Substitutions in a minibinder against a Paenibacillus YorD domain protein

The target is the bacteriophage SP-beta YorD domain-containing protein from Paenibacillus.

Target sequence: MSYFCAYDIRDGVGYVYATYHDTESLEGVDGVTVDVLPEPIDNGKDPVLKVNLTDARLYYDYEEPKTADPYTPKVIELEQRITNTELDLAMTQLALTETFEELQVTRQEAADSQLALTELYELMLAGQTGLEAEQTTKGGDEDNG

Starting minibinder: SPYPKRRLRARLKDGDEVDVEIRRDYRDNILLRIGDRLITLNRFASARRMMDALRFDLDPKSAATVLRAIRQ

In silico complex, binder last:
Amino acid sequence: MSYFCAYDIRDGVGYVYATYHDTESLEGVDGVTVDVLPEPIDNGKDPVLKVNLTDARLYYDYEEPKTADPYTPKVIELEQRITNTELDLAMTQLALTETFEELQVTRQEAADSQLALTELYELMLAGQTGLEAEQTTKGGDEDNG
Amino acid sequence: SPYPKRRLRARLKDGDEVDVEIRRDYRDNILLRIGDRLITLNRFASARRMMDALRFDLDPKSAATVLRAIRQ
Repeated sequence: MSYFCAYDIRDGVGYVYATYHDTESLEGVDGVTVDVLPEPIDNGKDPVLKVNLTDARLYYDYEEPKTADPYTPKVIELEQRITNTELDLAMTQLALTETFEELQVTRQEAADSQLALTELYELMLAGQTGLEAEQTTKGGDEDNG
Repeated sequence: SPYPKRRLRARLKDGDEVDVEIRRDYRDNILLRIGDRLITLNRFASARRMMDALRFDLDPKSAATVLRAIRQ
């Protein structure tokens, strides 16, 4: 079984954000593949899975729990606002994608309609030429009558 | 239970519907099962990176719905 650990690079360090089980790689995604995930030590701190970018080695760094910070309630509130904003951005990107796809369909339909109108115009012109020949024999002055 | 399981229907990119199960482990990471695929999201991951991971398998609407459920 293989684990593919996708990471972000920040300050020369890889921060793992997702681990895909039974996966060798994902196209276009920075990551490392391991057969065995490292186990964090239970020491009362928050383990943070990281990648050493020099040797592609997974390791845990440990951070103090945020709840010990006297500003923690404000930080939690701000994090919720950031998450809500990122969700709103994701929904906006979805709407933009759908609008772009509809625009492409509409462009194709307009092109098809223009071709069809050109063909209809040519057919009407051929029929109108016949009508003009027939109407010429009748004489246009009788239409006032 | 300190690790509740959420289950919802979602649509893959190819249009097929699958179950998505959302759990948190004892370290508060997010465990996802999307059909047959298992994904662990780091609890410190940004919403953008969580969305990127979800959109790898799910259509955009389903990915947004799952991300919203992760926040609950």

All structures and binding outcomes here are computational predictions, and none has been measured.

What does p.Ala47Leu/p.Met51Ile do to the starting design? In the binder's first helix, Ala47 rests against target Glu86 and hydrogen-bonds to it through the backbone, while Met51 lies against target Ala90.

Prediction: Computed binding is about the same, so the starting design remains the incumbent. Leu47 only grazes target Glu86 and Leu87, Ile51 has no lasting partner, and binder Arg37 loses its hydrogen bond to target Thr23. The original contacts appear to contribute little.

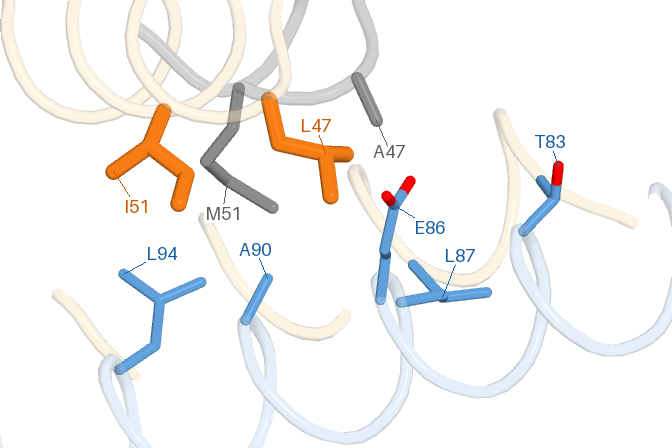
The p.Ala47Leu/p.Met51Ile sites, with old side chains in gray, new ones in orange, and target Thr83, Glu86, Leu87, Ala90 and Leu94 in blue. In every panel, a dashed line is a polar contact in that particular model; only those that persist from model to model count as bonds in the text.

How does p.Leu41Glu/p.Leu67Ile fare? Leu41, on the binder's fourth strand, sits against target Ala18, and Leu67, in its second helix, meets target Leu87.

Prediction: The pair is expected to reduce affinity sharply and is discarded. The model cannot place this mutant reliably, so its contacts are unknown. Burying a carboxylate where leucine meets a methyl group is a plausible cause, but neither substitution is tested alone.

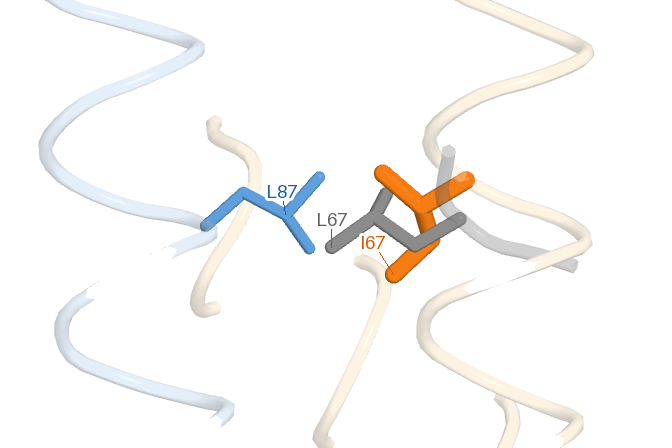
The p.Leu67Ile substitution beside target Leu87.

Binder Ala53, in the first helix, lies just within reach of target Ala18 and Tyr20. What follows from p.Ala53Met?

Prediction: The mutant is about level with the incumbent in silico and is not kept. Met53 settles against target Tyr20, as does binder Arg37, which gives up its hydrogen bond to target Thr23. There seems to be room for a flexible, nonpolar side chain, but no net reward for it.

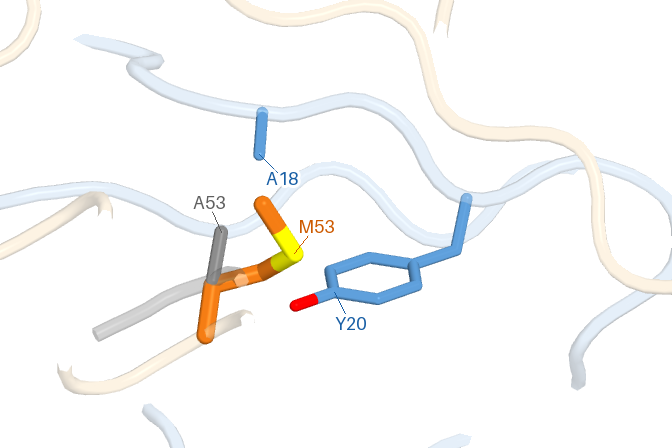
The p.Ala53Met substitution with target Ala18 and Tyr20.

What is the effect of p.Asn42Ser? Asn42, in the loop after the binder's fourth strand, leans on target Tyr17, pairs with its backbone, and also hydrogen-bonds to the backbone of target Val16.

Prediction: Computed binding goes up, and this mutant becomes the incumbent. Ser42 keeps the packing and backbone pairing with Tyr17 but lacks the bond to Val16. The contacts alone do not explain the gain, though a smaller polar side chain may fit more easily beside the target strand.

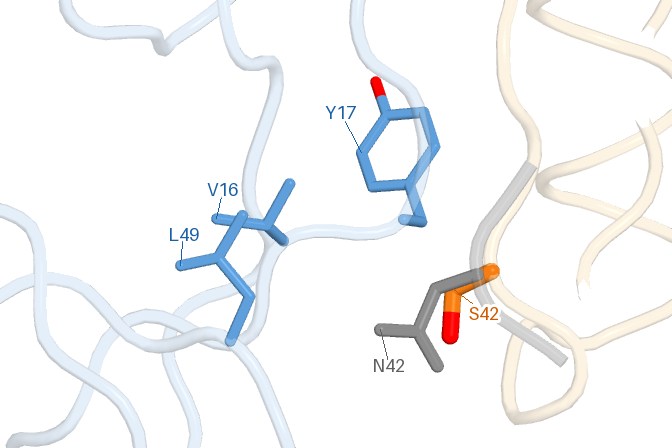
The p.Asn42Ser substitution among target Val16, Tyr17 and Leu49.

The binder's new Ser42 touches target Tyr17 and shares a backbone hydrogen bond with it. How does p.Ser42Asp compare?

Prediction: It is predicted to destabilize the complex greatly, so serine stays. Asp42 retains only the backbone bond. Binder Phe44, Ala47 and Arg55 lose their packing against target Val48, Glu86 and Leu94, respectively, although binder Lys61 gains a salt bridge to target Glu102. A charge beside the paired strands may be costly to strip of water and may shift the whole binder.

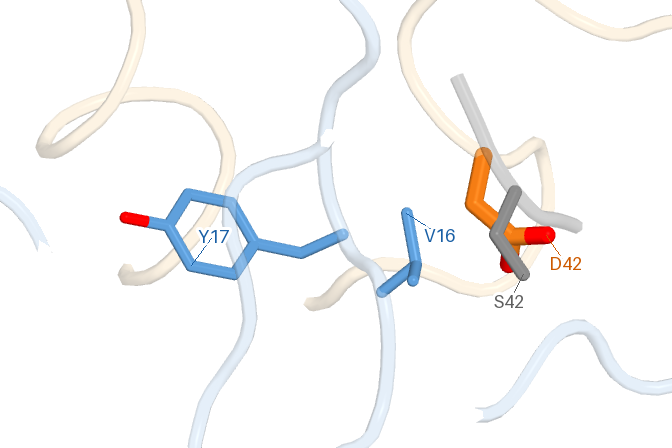
The p.Ser42Asp substitution next to target Val16 and Tyr17.

What happens with p.Asp59Ser? Asp59 lies in the loop between the binder's helices and has no consistent contact with the target.

Prediction: Expected affinity hardly moves, and the incumbent stands. Ser59 finds no partner either, which probably explains the indifference. Elsewhere, binder Arg37 gains packing against target Tyr20, while binder Ala47 loses its packing against target Glu86.

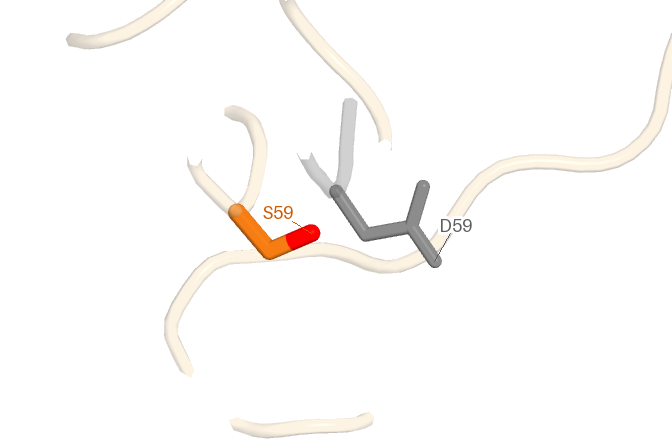
The p.Asp59Ser substitution, with no target residue near enough to draw.

Arg68, in the binder's second helix, only brushes target Met91. What does p.Arg68Phe bring?

Prediction: By the model, the mutant is about as likely to bind as the incumbent, and it is not adopted. Phe68 does lie against Met91, a reasonable match of aromatic ring and thioether, but binder Arg55 leaves target Leu94. The gain and loss may offset each other.

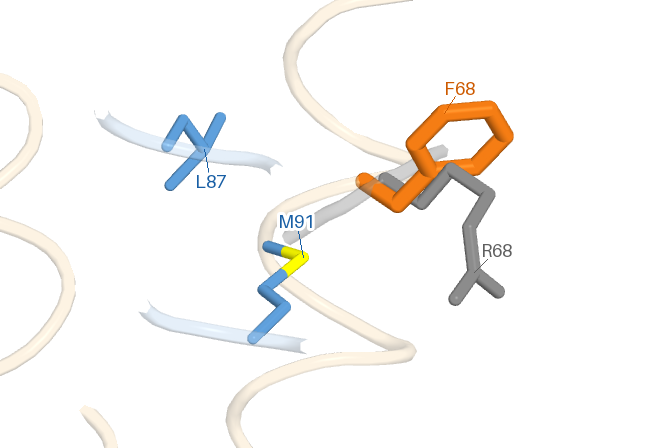
The p.Arg68Phe substitution with target Leu87 and Met91.

How does the complex respond to p.Arg49Leu/p.Ala53Val? In the binder's first helix, Arg49 forms a salt bridge with target Asp8 and lies against both Asp8 and Tyr17, while Ala53 skims target Ala18 and Tyr20.

Prediction: Computed binding falls steeply, and neither substitution is retained. No dependable arrangement of the complex emerges. Leucine may be a poor replacement at the polar site of Arg49, or beta-branched valine may sit badly in the helix where methionine is tolerated; this mutant cannot separate the two.

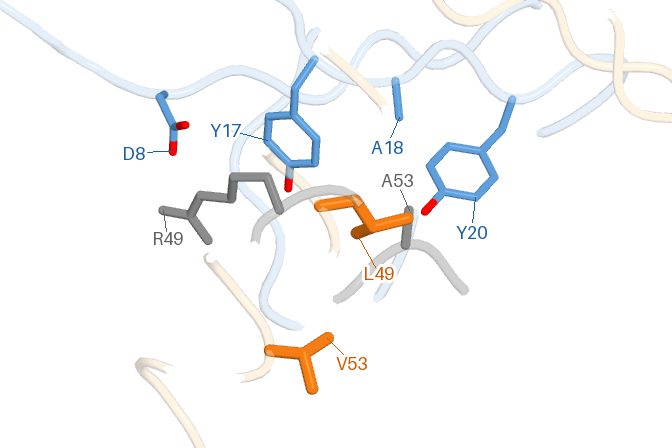
The p.Arg49Leu/p.Ala53Val mutant laid onto the incumbent's pose, with target Asp8, Tyr17, Ala18 and Tyr20.

What comes of p.Thr40Asn/p.Arg68Leu? Thr40, on the binder's fourth strand, pairs with the backbone of target Thr19 and hydrogen-bonds to target His21. Binder Arg68 makes only glancing contact with target Met91.

Prediction: This mutant underperforms in silico and is set aside. Asn40 preserves the backbone pairing but not the bond to His21, and Leu68 has no stable contact with the target. The missing hydrogen bond is the likelier cause, although the paired substitutions leave that uncertain.

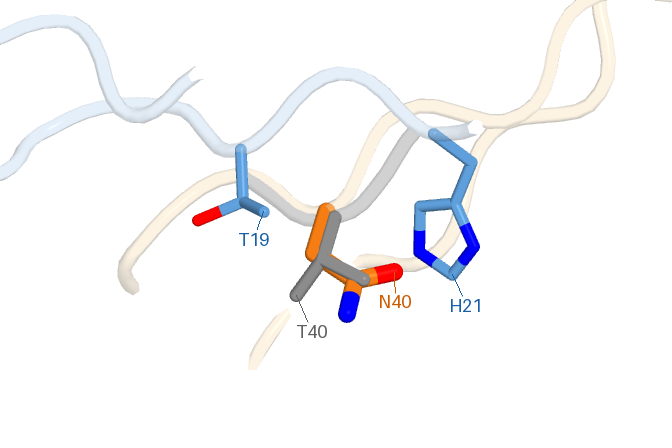
The p.Thr40Asn substitution opposite target Thr19 and His21.

Leu41 on the binder's fourth strand rests on target Ala18. What results from p.Leu41Met?

Prediction: The substitution is expected to reduce affinity, so leucine remains. Met41 makes only faint contact with target Tyr17 and Ala18. Being nonpolar seems insufficient here: branched leucine probably covers the small alanine side chain better than slender, flexible methionine does.

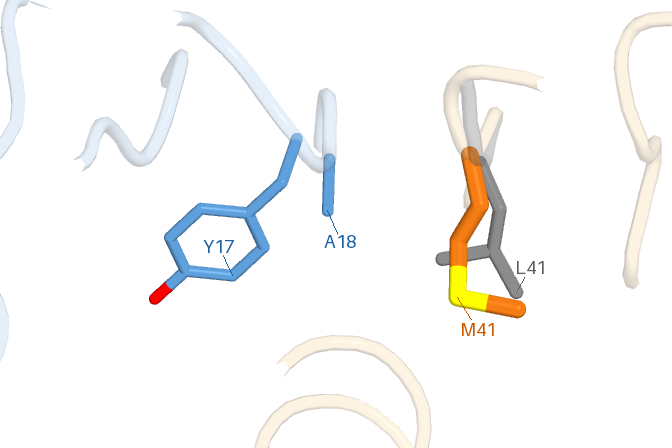
The p.Leu41Met substitution beside target Tyr17 and Ala18.

What does p.Ala53Glu do in the binder's first helix, where alanine scarcely reaches target Ala18 and Tyr20?

Prediction: The mutant is far less likely to bind, by the model, and is dropped. Glu53 hydrogen-bonds to target Tyr17 and Tyr20 and lies against Tyr17, while binder Arg49 loses its packing against target Asp8. Since methionine is tolerated here, charge is a likelier problem than length. The new bonds may not repay the cost of partly burying a carboxylate.

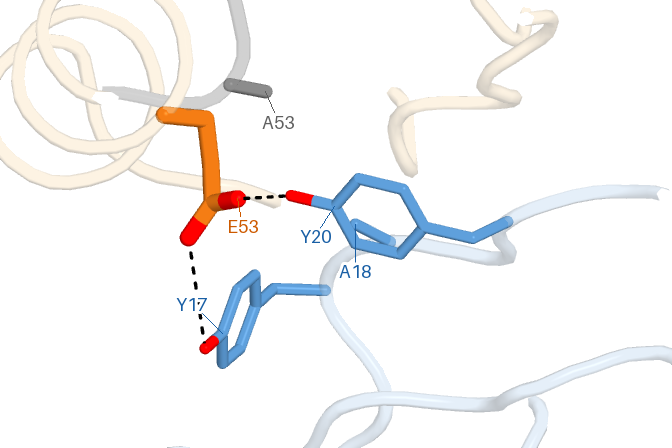
The p.Ala53Glu substitution with target Tyr17, Ala18 and Tyr20.

How does p.Ser42Ile perform? In the incumbent, this loop serine lies against target Tyr17 and pairs with its backbone.

Prediction: Computed binding goes down, and Ser42 is retained. Ile42 maintains those interactions and adds packing against target Val16, but binder Arg27, Leu41 and Phe44 come away from target Pro47, Ala18 and Val48, respectively. The bulkier side chain appears to gain local contact by prying other parts of the interface apart.

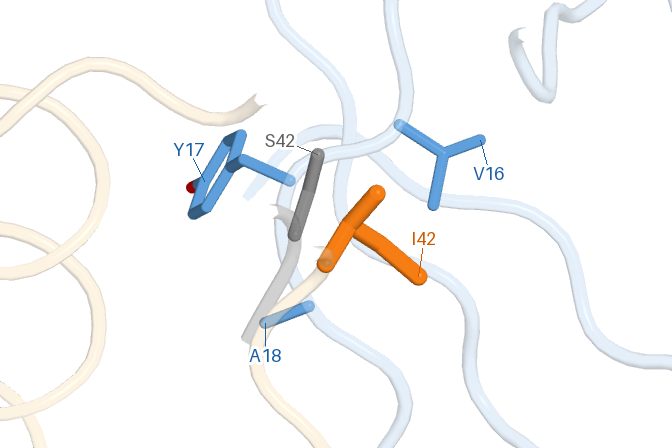
The p.Ser42Ile substitution alongside target Val16, Tyr17 and Ala18.

Binder Leu41 meets target Ala18 from the fourth strand, and binder Ala64, in the second helix, nestles against target Met91 and Leu94. What is the outcome of p.Leu41His/p.Ala64Thr?

Prediction: Together they are predicted to destabilize the complex severely, leaving the incumbent in place. His41 merely grazes target Tyr17 and Ala18, and Thr64 holds Met91 but not Leu94. Poorer packing at position 41 would agree with the methionine result, though threonine may share the blame.

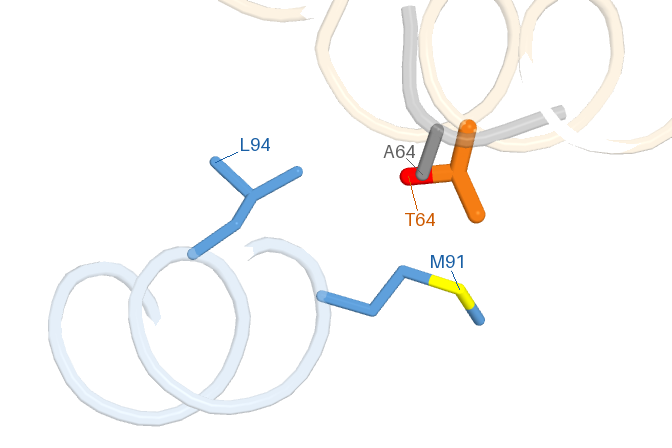
The p.Ala64Thr substitution near target Met91 and Leu94.

What does p.Thr40Asn do alone? The binder's strand threonine hydrogen-bonds to target His21 and, backbone to backbone, to target Thr19.

Prediction: Binding becomes less likely, by the model, and threonine is kept. Asn40 again pairs with Thr19 and misses His21. This substitution is therefore unfavorable without p.Arg68Leu, probably because its amide cannot reproduce the placement of the threonine hydroxyl.

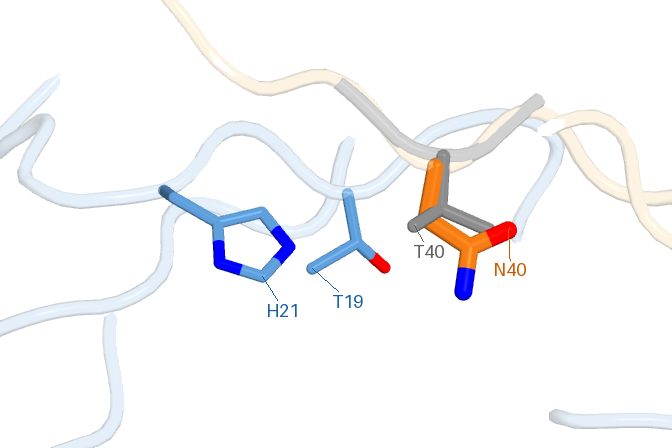
The p.Thr40Asn substitution with target Thr19 and His21.

Where does p.Ile39Glu/p.Ala53Leu stand against the incumbent? Ile39, on the binder's fourth strand, presses against target Tyr20, and binder Ala53 lightly touches the same tyrosine and target Ala18.

Prediction: It underperforms by a wide margin in silico and is rejected. The modelled placement is too uncertain for contacts to be read. Replacing a nonpolar partner of the tyrosine ring with a charge is a likely cause, but crowding by Leu53 cannot be excluded.

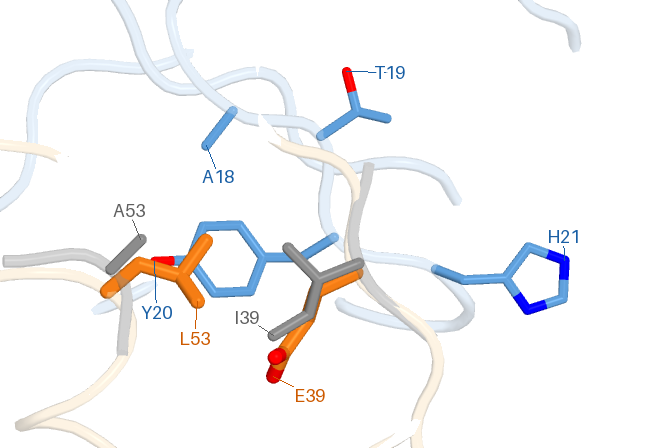
The p.Ile39Glu/p.Ala53Leu sites with target Ala18, Thr19, Tyr20 and His21.

What follows from p.Leu38Gln/p.Arg49Asp? Leu38, on the binder's fourth strand, lies against target His21 and pairs with its backbone. Binder Arg49 touches target Tyr17 and Asp8, forming a salt bridge with the latter.

Prediction: The pair is expected to enhance affinity and joins Ser42 in a new incumbent. Gln38 preserves the His21 interactions, and Asp49 still meets Tyr17, despite placing a negative charge near Asp8. Binder Arg37 gains packing against target Tyr20, and binder Arg55 leaves target Leu94. These contacts do not readily explain the gain. Glutamine may suit the polar histidine, but neither substitution can be credited separately.

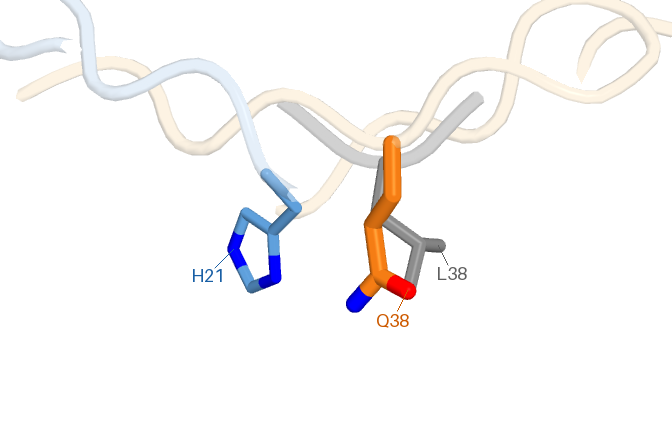
The p.Leu38Gln substitution beside target His21.

In this incumbent, binder Thr40 still pairs with target Thr19 and hydrogen-bonds to target His21. How does p.Thr40Leu fare?

Prediction: Computed binding declines, so the substitution is not carried forward. Leu40 keeps the backbone pairing, but its side chain cannot hydrogen-bond to histidine. Polar and nonpolar replacements have now lost the same bond, which suggests that the position of the hydroxyl matters.

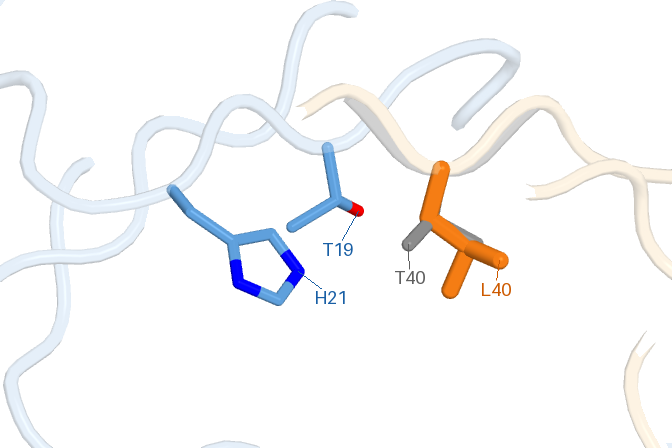
The p.Thr40Leu substitution across from target Thr19 and His21.

What is the effect of p.Asp57Phe? Asp57, in the binder's first helix, sits at the fringe of target Tyr20.

Prediction: Modelled affinity is essentially unchanged, and the incumbent keeps Asp57. Phe57 lies against Tyr20, while binder Arg37 ceases to do so. One partner of the ring may simply be replacing another.

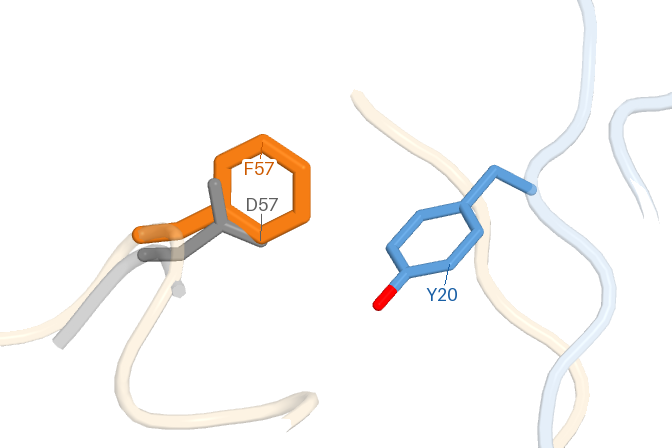
The p.Asp57Phe substitution next to target Tyr20.

Phe56, also in the binder's first helix, rests on Leu26 and Val29 of the target. What does p.Phe56Val do?

Prediction: It is predicted to stabilize the complex, and the mutant becomes the incumbent. Val56 keeps target Leu26 and exchanges Val29 for Tyr20, while binder Ala64 loses its packing against target Met91. A smaller nonpolar side chain may let the helix settle more comfortably beside the tyrosine.

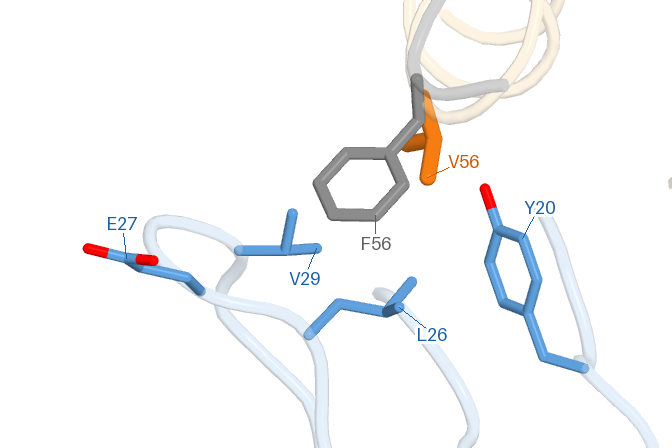
The p.Phe56Val substitution with target Tyr20, Leu26, Glu27 and Val29.

The best design overall is p.Leu38Gln/p.Asn42Ser/p.Arg49Asp/p.Phe56Val. It far outperforms the starting design in silico, and its interface is predicted with confidence.

Final minibinder: SPYPKRRLRARLKDGDEVDVEIRRDYRDNILLRIGDRQITLSRFASARDMMDALRVDLDPKSAATVLRAIRQ

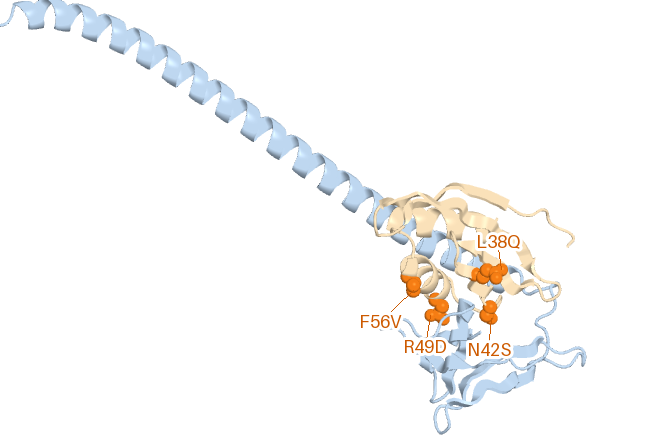
The whole final complex, with the target in pale blue, the binder in pale orange, and side chains that differ from the start as orange spheres.

The predictions favor a binder that pairs its backbone with the target strand from Tyr17 to His21, using binder positions 38, 40 and 42. Along this stretch they prefer threonine at 40 to hydrogen-bond with target His21, leucine at 41 to cover target Ala18, and small, uncharged serine at 42 beside target Tyr17. Nonpolar Ile39 probably suits target Tyr20, although the evidence comes from a double mutant. Binder Gln38 and Asp49 are favored as a pair, so a salt bridge to target Asp8 appears dispensable.

Around that strand, the model favors compact, nonpolar valine at binder position 56, against target Tyr20 and Leu26, and finds alanine sufficient at 53. Binder Arg27 and Arg43 form salt bridges with target Asp42 and Asp46, and binder Phe44, Leu67 and Arg71 meet target Val48, Leu87 and Thr83, respectively, though none of these is tested alone. Extra nonpolar contact at binder positions 53, 57 or 68 brings no computed benefit. The predictions argue against replacing binder Thr40 or Leu41, against bulk at 42, and most strongly against negative charge at 42 or 53, and probably at 39 or 41 as well.